Interviewer: What is the target?

Designer: An RNA polymerase sigma-70 factor from Bacteroidales, possibly just one domain.

Interviewer: We begin with these sequences.

Target: MIVDKEKRDTFELLYKTHYKELYIHALSFVRDEEEAKDIVTDVYEYVWKNFEKLDSSVSLRPFLYSLVRSRSLDFLRKEKTKEKFLAYKKTFPEEEEEYVEYEQLIEKVMHIIENMPQQTATVFKKCFIERKKYQEAGDELGISINTVRWHITKAISILRGQMSDVEMILLYAFFLKK

Starting minibinder: RRFVRFVFQIARDILEDLGSDEAQIMLDYLREMLSSSKPSEKEIEILFEIVADYISYEFTYRKDE

Here is the predicted structure of the unmutated complex.
């Protein structure tokens, strides 16, 4: 089977660009170098398998971070290392079902974005997935910052129409982390 | 029950990053709910709606940084 060269080159760029920071992020949860490497590897394997669903021109950094977080917390739960798990739970409520929901939340968001009007989706991705400033996104698209804000308002309205308030709060946590 | 606390902790982190006077008011309210009486399910729903609405507003008009 012939693998798309553009797909492979894009994947290699994602790997080289983000591997170290994702590894450090995973390590902050699991405190085990080999497991942190496995978690990051699993995240990149997931991205590879689902690559055709992703816009390769858009930064996936926030999505990669959310996947690393979710899988790290799943590891702690499955490890049955009660001391580590209980210490983490004191900071956060029990989230076994919510870790699964978080991955499903991201996939739900990506699906909703894919069904937005094209320019609205493009503006939203540039600002929140690629983390570009609103003016920068406007400059790249040849539209005013007010037009960018209009598209962001529209995108948020569409998302809120299909997501609960709790899901929106969780989504904002994903996008507000820099 | 612990899920609600987790979401409130996430909302707290977002509000601290925003840093506005309105966000501080919401932070004070969140702290009170987490530390004191058991809020009703309706009170929890209204708070999540208010926080989601405020964060959506800040997202839309976020300063260009």
């Amino acid at each position: 089977m012939i693998v798309d060269k553009e797909k492979r080159d894009t994947f290699e760029l994602l790997y080289k660009t983000h591997y170290k920071e994702l590894y450090i992020h995973a390590l902050s949860f699991v405190r085990d170098e080999e497991e942190a490497k496995d978690i990051v590897t699993d995240v990149y394997e997931y991205v590879w398998k689902n690559f055709e669903k992703l816009d390769s021109s858009v930064s996936l950094r926030p999505f990669l971070y959310s996947l690393v977080r979710s899988r790290s917390l799943d590891f702690l739960r499955k490890e049955k290392t009660k001391e580590k798990f209980l210490a983490y739970k004191k900071t956060f409520p029990e989230e076994e079902e919510e870790y699964v929901e978080y991955e499903q939340l991201i996939e739900k968001v990506m699906h909703i974005i894919e069904n937005m009007p094209q320019q609205t989706a493009t503006v939203f991705k540039k600002c929140f997935i690629e983390r570009k400033k609103y003016q920068e996104a406007g400059d790249e698209l040849g539209i005013s910052i007010n037009t960018v804000r209009w598209h962001i308002t529209k995108a948020i309205s569409i998302l809120r129409g299909q997501m609960s308030d709790v899901e929106m709060i969780l989504l904002y946590a994903f996008f507000l982390k820099k | 029950r612990r899920f609600v606390r987790f979401v409130f902790q996430i909302a707290r982190d977002i509000l601290e990053d925003l840093g506005s006077d309105e966000a501080q008011i919401m932070l004070d309210y969140l702290r009170e709910m987490l530390s004191s009486s058991k809020p009703s399910e309706k009170e929890i729903e209204i708070l999540f709606e208010i926080v989601a609405d405020y964060i959506s507003y800040e997202f839309t008009y976020r300063k260009d940084e």

Where is the site?

Designer: Mostly on helices in the target's C-terminal half, with neighboring loops. All structures and outcomes here are computed, not measured. Each candidate is compared with the reference, the best design so far, initially the start, which has no reliable placement on the target.

Interviewer: Is binding preserved, improved or reduced with the binder carrying methionine in place of Phe3, threonine in place of Glu49 and lysine in place of Arg62?

Designer: Preserved, in the prediction. These changes to the loops and helix 3 leave placement uncertain, and the reference stays.

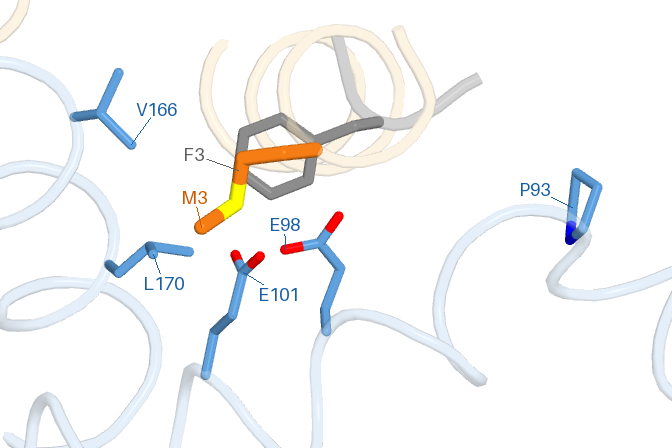
Methionine in place of Phe3, with target Glu98, Val166 and Leu170; old side chains are gray, new ones orange and target residues blue. Each close-up shows one of several predicted models, with close polar atoms joined by dashes; the text goes by what most predictions agree on, which may be fewer bonds.

Interviewer: Before I order tyrosine in place of Phe6, arginine in place of Ala52 and isoleucine in place of Arg62, do they hurt?

Designer: Yes, predicted binding suffers. Helices 1 and 3 gain polar groups, but no dependable contacts explain the decline.

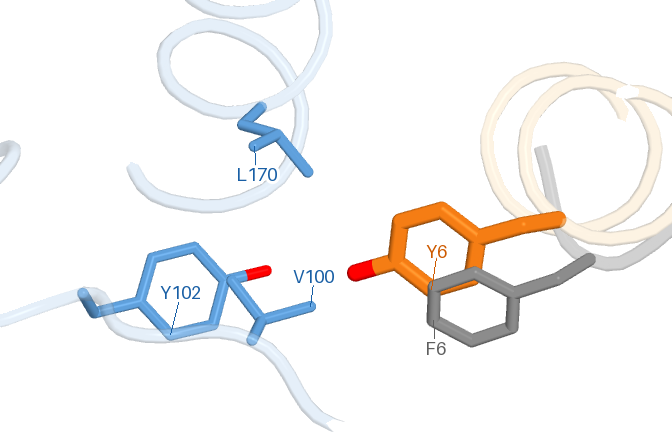
Tyrosine in place of Phe6, with target Val100, Tyr102 and Leu170.

Interviewer: Does glutamate in place of Arg2, leucine in place of Phe6 and threonine in place of Ile55 retain, exceed or fall short of the reference's binding?

Designer: The prediction falls short. A loop charge reverses and two hydrophobic helix residues shrink, with placement still unresolved.

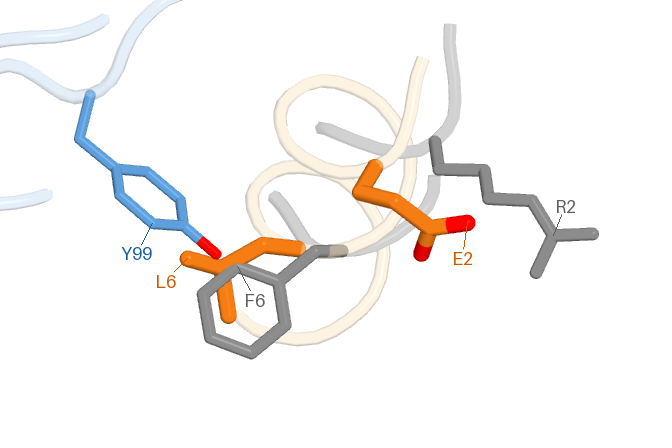
Leucine in place of Phe6 and glutamate in place of Arg2, with target Tyr99.

Interviewer: How does binding respond to valine in place of Phe48, isoleucine in place of Glu49 and leucine in place of Asp53?

Designer: It is predicted to weaken. Helix 3 loses a ring and two acids without finding a definite position.

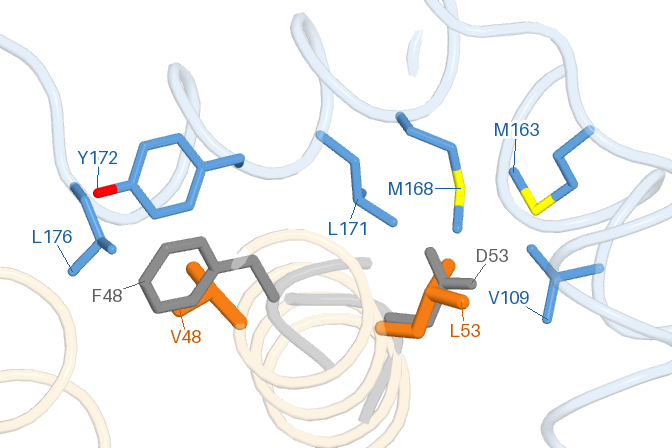
Valine in place of Phe48 and leucine in place of Asp53, with target Met168, Leu171 and Tyr172.

Interviewer: Would serine in place of Phe48, glutamine in place of Asp53 and leucine in place of Tyr61 hurt?

Designer: Yes, as modelled. Helix 3 gives up two aromatic rings, and the docking remains too uncertain to interpret.

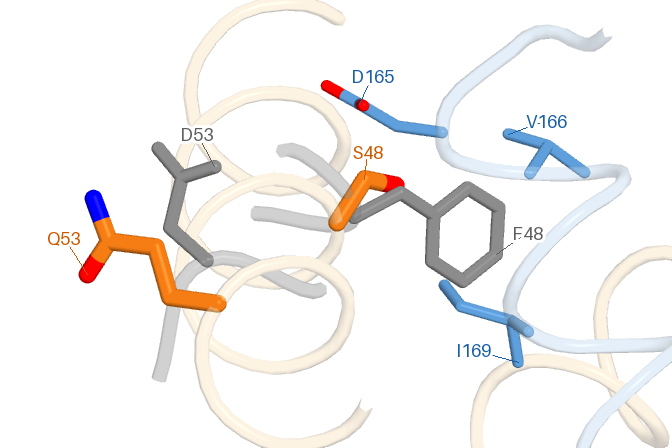
Serine in place of Phe48 and glutamine in place of Asp53, with target Asp165, Val166 and Ile169.

Interviewer: Does arginine in place of Gln9, with proline in place of Tyr61, match the reference?

Designer: It falls short in the prediction, again without a clear placement. Proline might disturb helix 3.

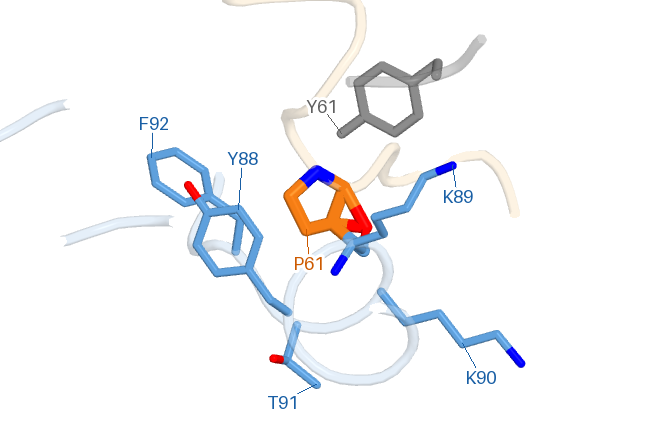
Proline in place of Tyr61, with target Tyr88, Lys89 and Phe92.

Interviewer: Is binding preserved with alanine in place of Gln9 and glycine in place of Glu65?

Designer: Predicted binding is about the same. Trimming helix 1 and the tail settles nothing, so the reference stays.

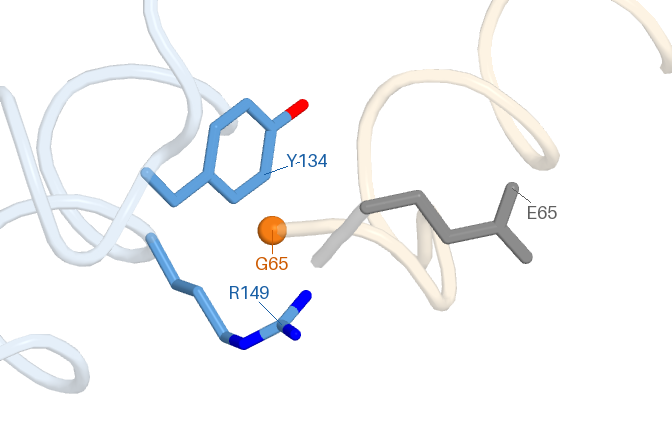
Glycine in place of Glu65, with target Tyr134 and Arg149.

Interviewer: Is there any harm in alanine in place of Phe48, arginine in place of Ala52 and threonine in place of Asp53?

Designer: Yes, computed binding drops, with no trustworthy contacts. Every candidate shrinking Phe48 has fared worse, though always alongside other changes.

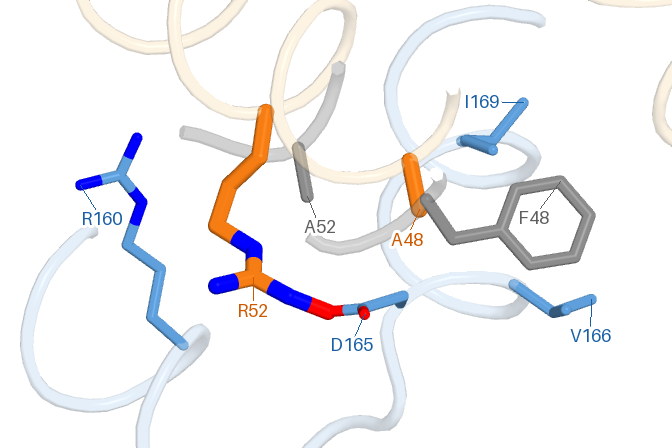
Arginine in place of Ala52 and alanine in place of Phe48, with target Arg160, Asp165 and Ile169.

Interviewer: How does arginine in place of Gln9, with glutamine in place of Glu65, compare?

Designer: It far exceeds the reference in predicted binding and replaces it. The binder now docks convincingly. Arg9, in helix 1, hydrogen-bonds to the backbone of target Glu96, while Gln65 makes no lasting contact. Arg9 also appeared in the poorer proline candidate, so its effect may depend on context, and neither change gets sole credit.

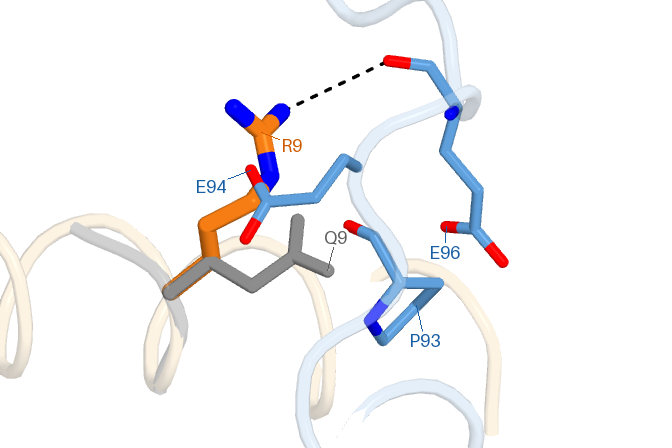
Arginine in place of Gln9, with target Pro93, Glu94 and Glu96.

Interviewer: What happens to binding with isoleucine in place of Ala11, tyrosine in place of Phe48 and lysine in place of Glu49?

Designer: It is predicted to improve, giving a new reference. In helix 1, Ile11 rests against target Ile169, which alanine only grazed. In helix 3, Tyr48 keeps phenylalanine's contact with target Val166 and also reaches Ile169. Fuller hydrophobic packing plausibly offsets Lys49 lying near the target's like-charged Arg160, which glutamate merely brushed.

The binder also shifts. Its Ile10 meets Phe174, its Ile55 meets Ile169 and its Ala52 backbone hydrogen-bonds to Arg160, while its Phe6 and Val7 lose contacts.

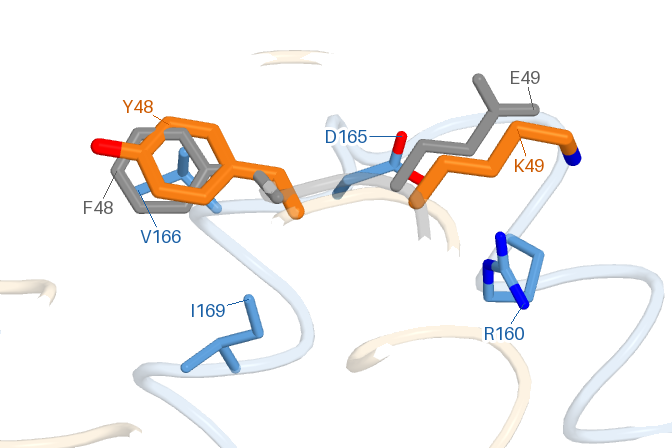
Tyrosine in place of Phe48 and lysine in place of Glu49, with target Arg160, Val166 and Ile169.

Interviewer: Before I order arginine in place of Ile55, tryptophan in place of Phe59 and tyrosine in place of Asp64, do they hurt?

Designer: Yes, predicted binding suffers greatly, and the placement becomes unreliable. In the reference's helix 3, Ile55 lies against target Ile169 and Tyr172, and Phe59 nestles among Phe128, Ile156, Tyr172 and Leu176. Charge and extra bulk may fit these hydrophobic spots poorly. The tail's Asp64 only skimmed target Lys133.

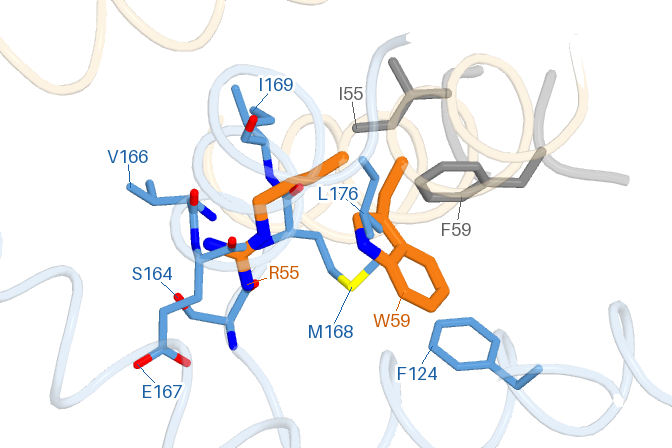
Tryptophan in place of Phe59 and arginine in place of Ile55, with target Met168, Ile169 and Leu176.

Interviewer: Where do arginine in place of Phe3, alanine in place of Ser56 and leucine in place of Phe59 stand against the reference?

Designer: They exceed it in the prediction and carry forward. Leu59 keeps phenylalanine's contacts, including a backbone hydrogen bond to target Tyr134, so a ring seems unnecessary there. Yet Arg3 gives up packing against target Glu98 and Val166, and positions 52 and 56 lose hydrogen bonds to target Arg160. The contacts don't explain the gain.

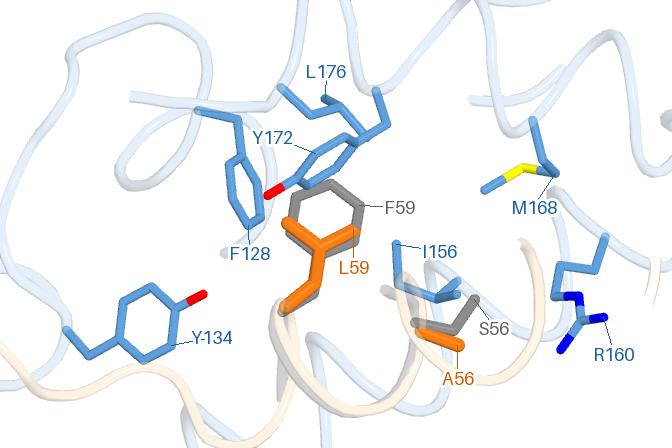
Leucine in place of Phe59 and alanine in place of Ser56, with target Phe128, Ile156, Arg160 and Tyr172.

Interviewer: Is binding preserved, improved or reduced with tyrosine in place of Ile55 and aspartate in place of Gln65?

Designer: Sharply reduced, as modelled. Tyr55 still meets target Ile169 and Tyr172, and Asp65 loses only faint contact with target Lys133 and Lys178. Such small differences leave the drop unexplained, though the ring may fit awkwardly.

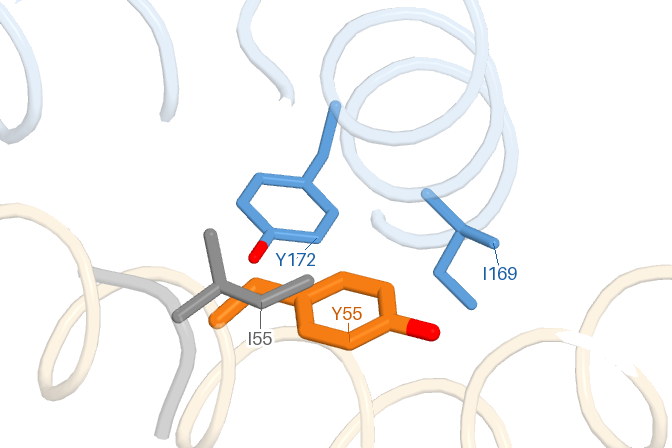
Tyrosine in place of Ile55, with target Ile169 and Tyr172.

Interviewer: Would tyrosine in place of Phe6, valine in place of Leu59 and asparagine in place of Arg62 cost anything?

Designer: Yes, expected binding falls. Tyr6 leans more fully on target Glu98, but Asn62 loses arginine's packing against target Tyr134 and Lys178. Val59 keeps its hydrophobic neighbors without the backbone bond. The binder shifts, gaining target Met168 and Thr153 while its Ile10 leaves Phe174. The lost packing may outweigh those gains.

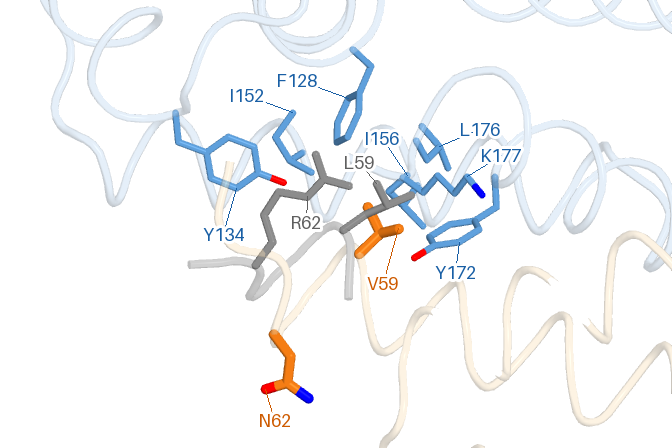
Valine in place of Leu59 and asparagine in place of Arg62, with target Phe128, Tyr134 and Ile156.

Interviewer: Does aspartate in place of Glu58, with methionine in place of Thr60, retain, exceed or fall short of the reference's binding?

Designer: It exceeds it in the prediction and becomes the reference. In helix 3, the shorter Asp58 keeps the hydrogen bond to target Tyr172. Position 60 trades hydrogen bonds with target Arg149 and Thr153 for packing across Thr153, Ile156 and Ser157. Binder Ala52 and Ile55 reach Met168, and Ala56 settles against Arg160. Broader packing probably compensates for the lost bonds, including Leu59's to Tyr134.

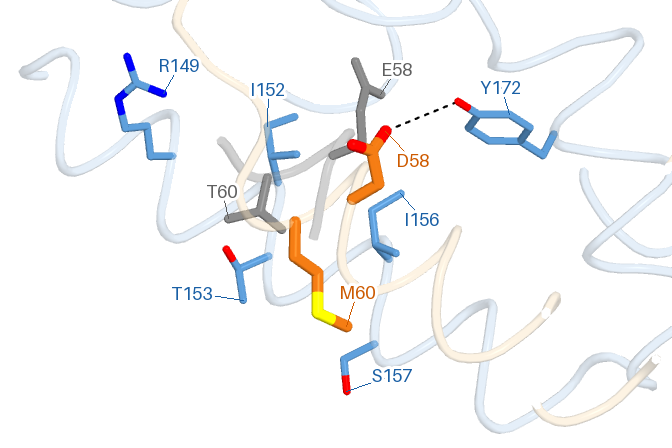
Methionine in place of Thr60 and aspartate in place of Glu58, with target Thr153, Ile156, Ser157 and Tyr172.

Interviewer: Which design is best overall?

Designer: That one, with a confidently modelled interface and far better predicted binding than the start: RRRVRFVFRIIRDILEDLGSDEAQIMLDYLREMLSSSKPSEKEIEILYKIVADYIAYDLMYRKDQ

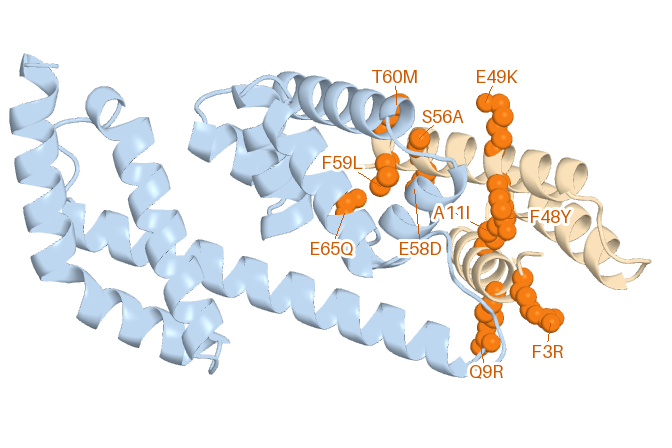
The final complex, target pale blue and binder pale orange, with side chains differing from the start as orange spheres.

Interviewer: What does this target want from a binder?

Designer: The predictions favor a hydrophobic face across helices 1 and 3. Medium aliphatic side chains suit position 55, against target Met168, Ile169 and Tyr172, and position 59, among Phe128, Ile156, Tyr172 and Leu176. Around them, binder Ile11, Tyr48 and Val51 cover Ile169, Met60 lies along Ile156, and small alanines fit at 52 and 56. Binder Phe6, Arg9, Ile10 and Ile14 extend the packing across target Tyr88, Phe92, Ala173 and Phe174.

Polar partners complete it. Binder Arg5, Asp17 and Asp53 form salt bridges with target Glu95, Lys177 and Arg160, respectively, while Asp13 and Asp58 hydrogen-bond to Tyr88 and Tyr172.

The predictions discourage arginine, tyrosine or threonine at 55, tryptophan or valine at 59, arginine at 52 and shrinking the ring at 48. Those changes all came in combinations, so each warning is an inference.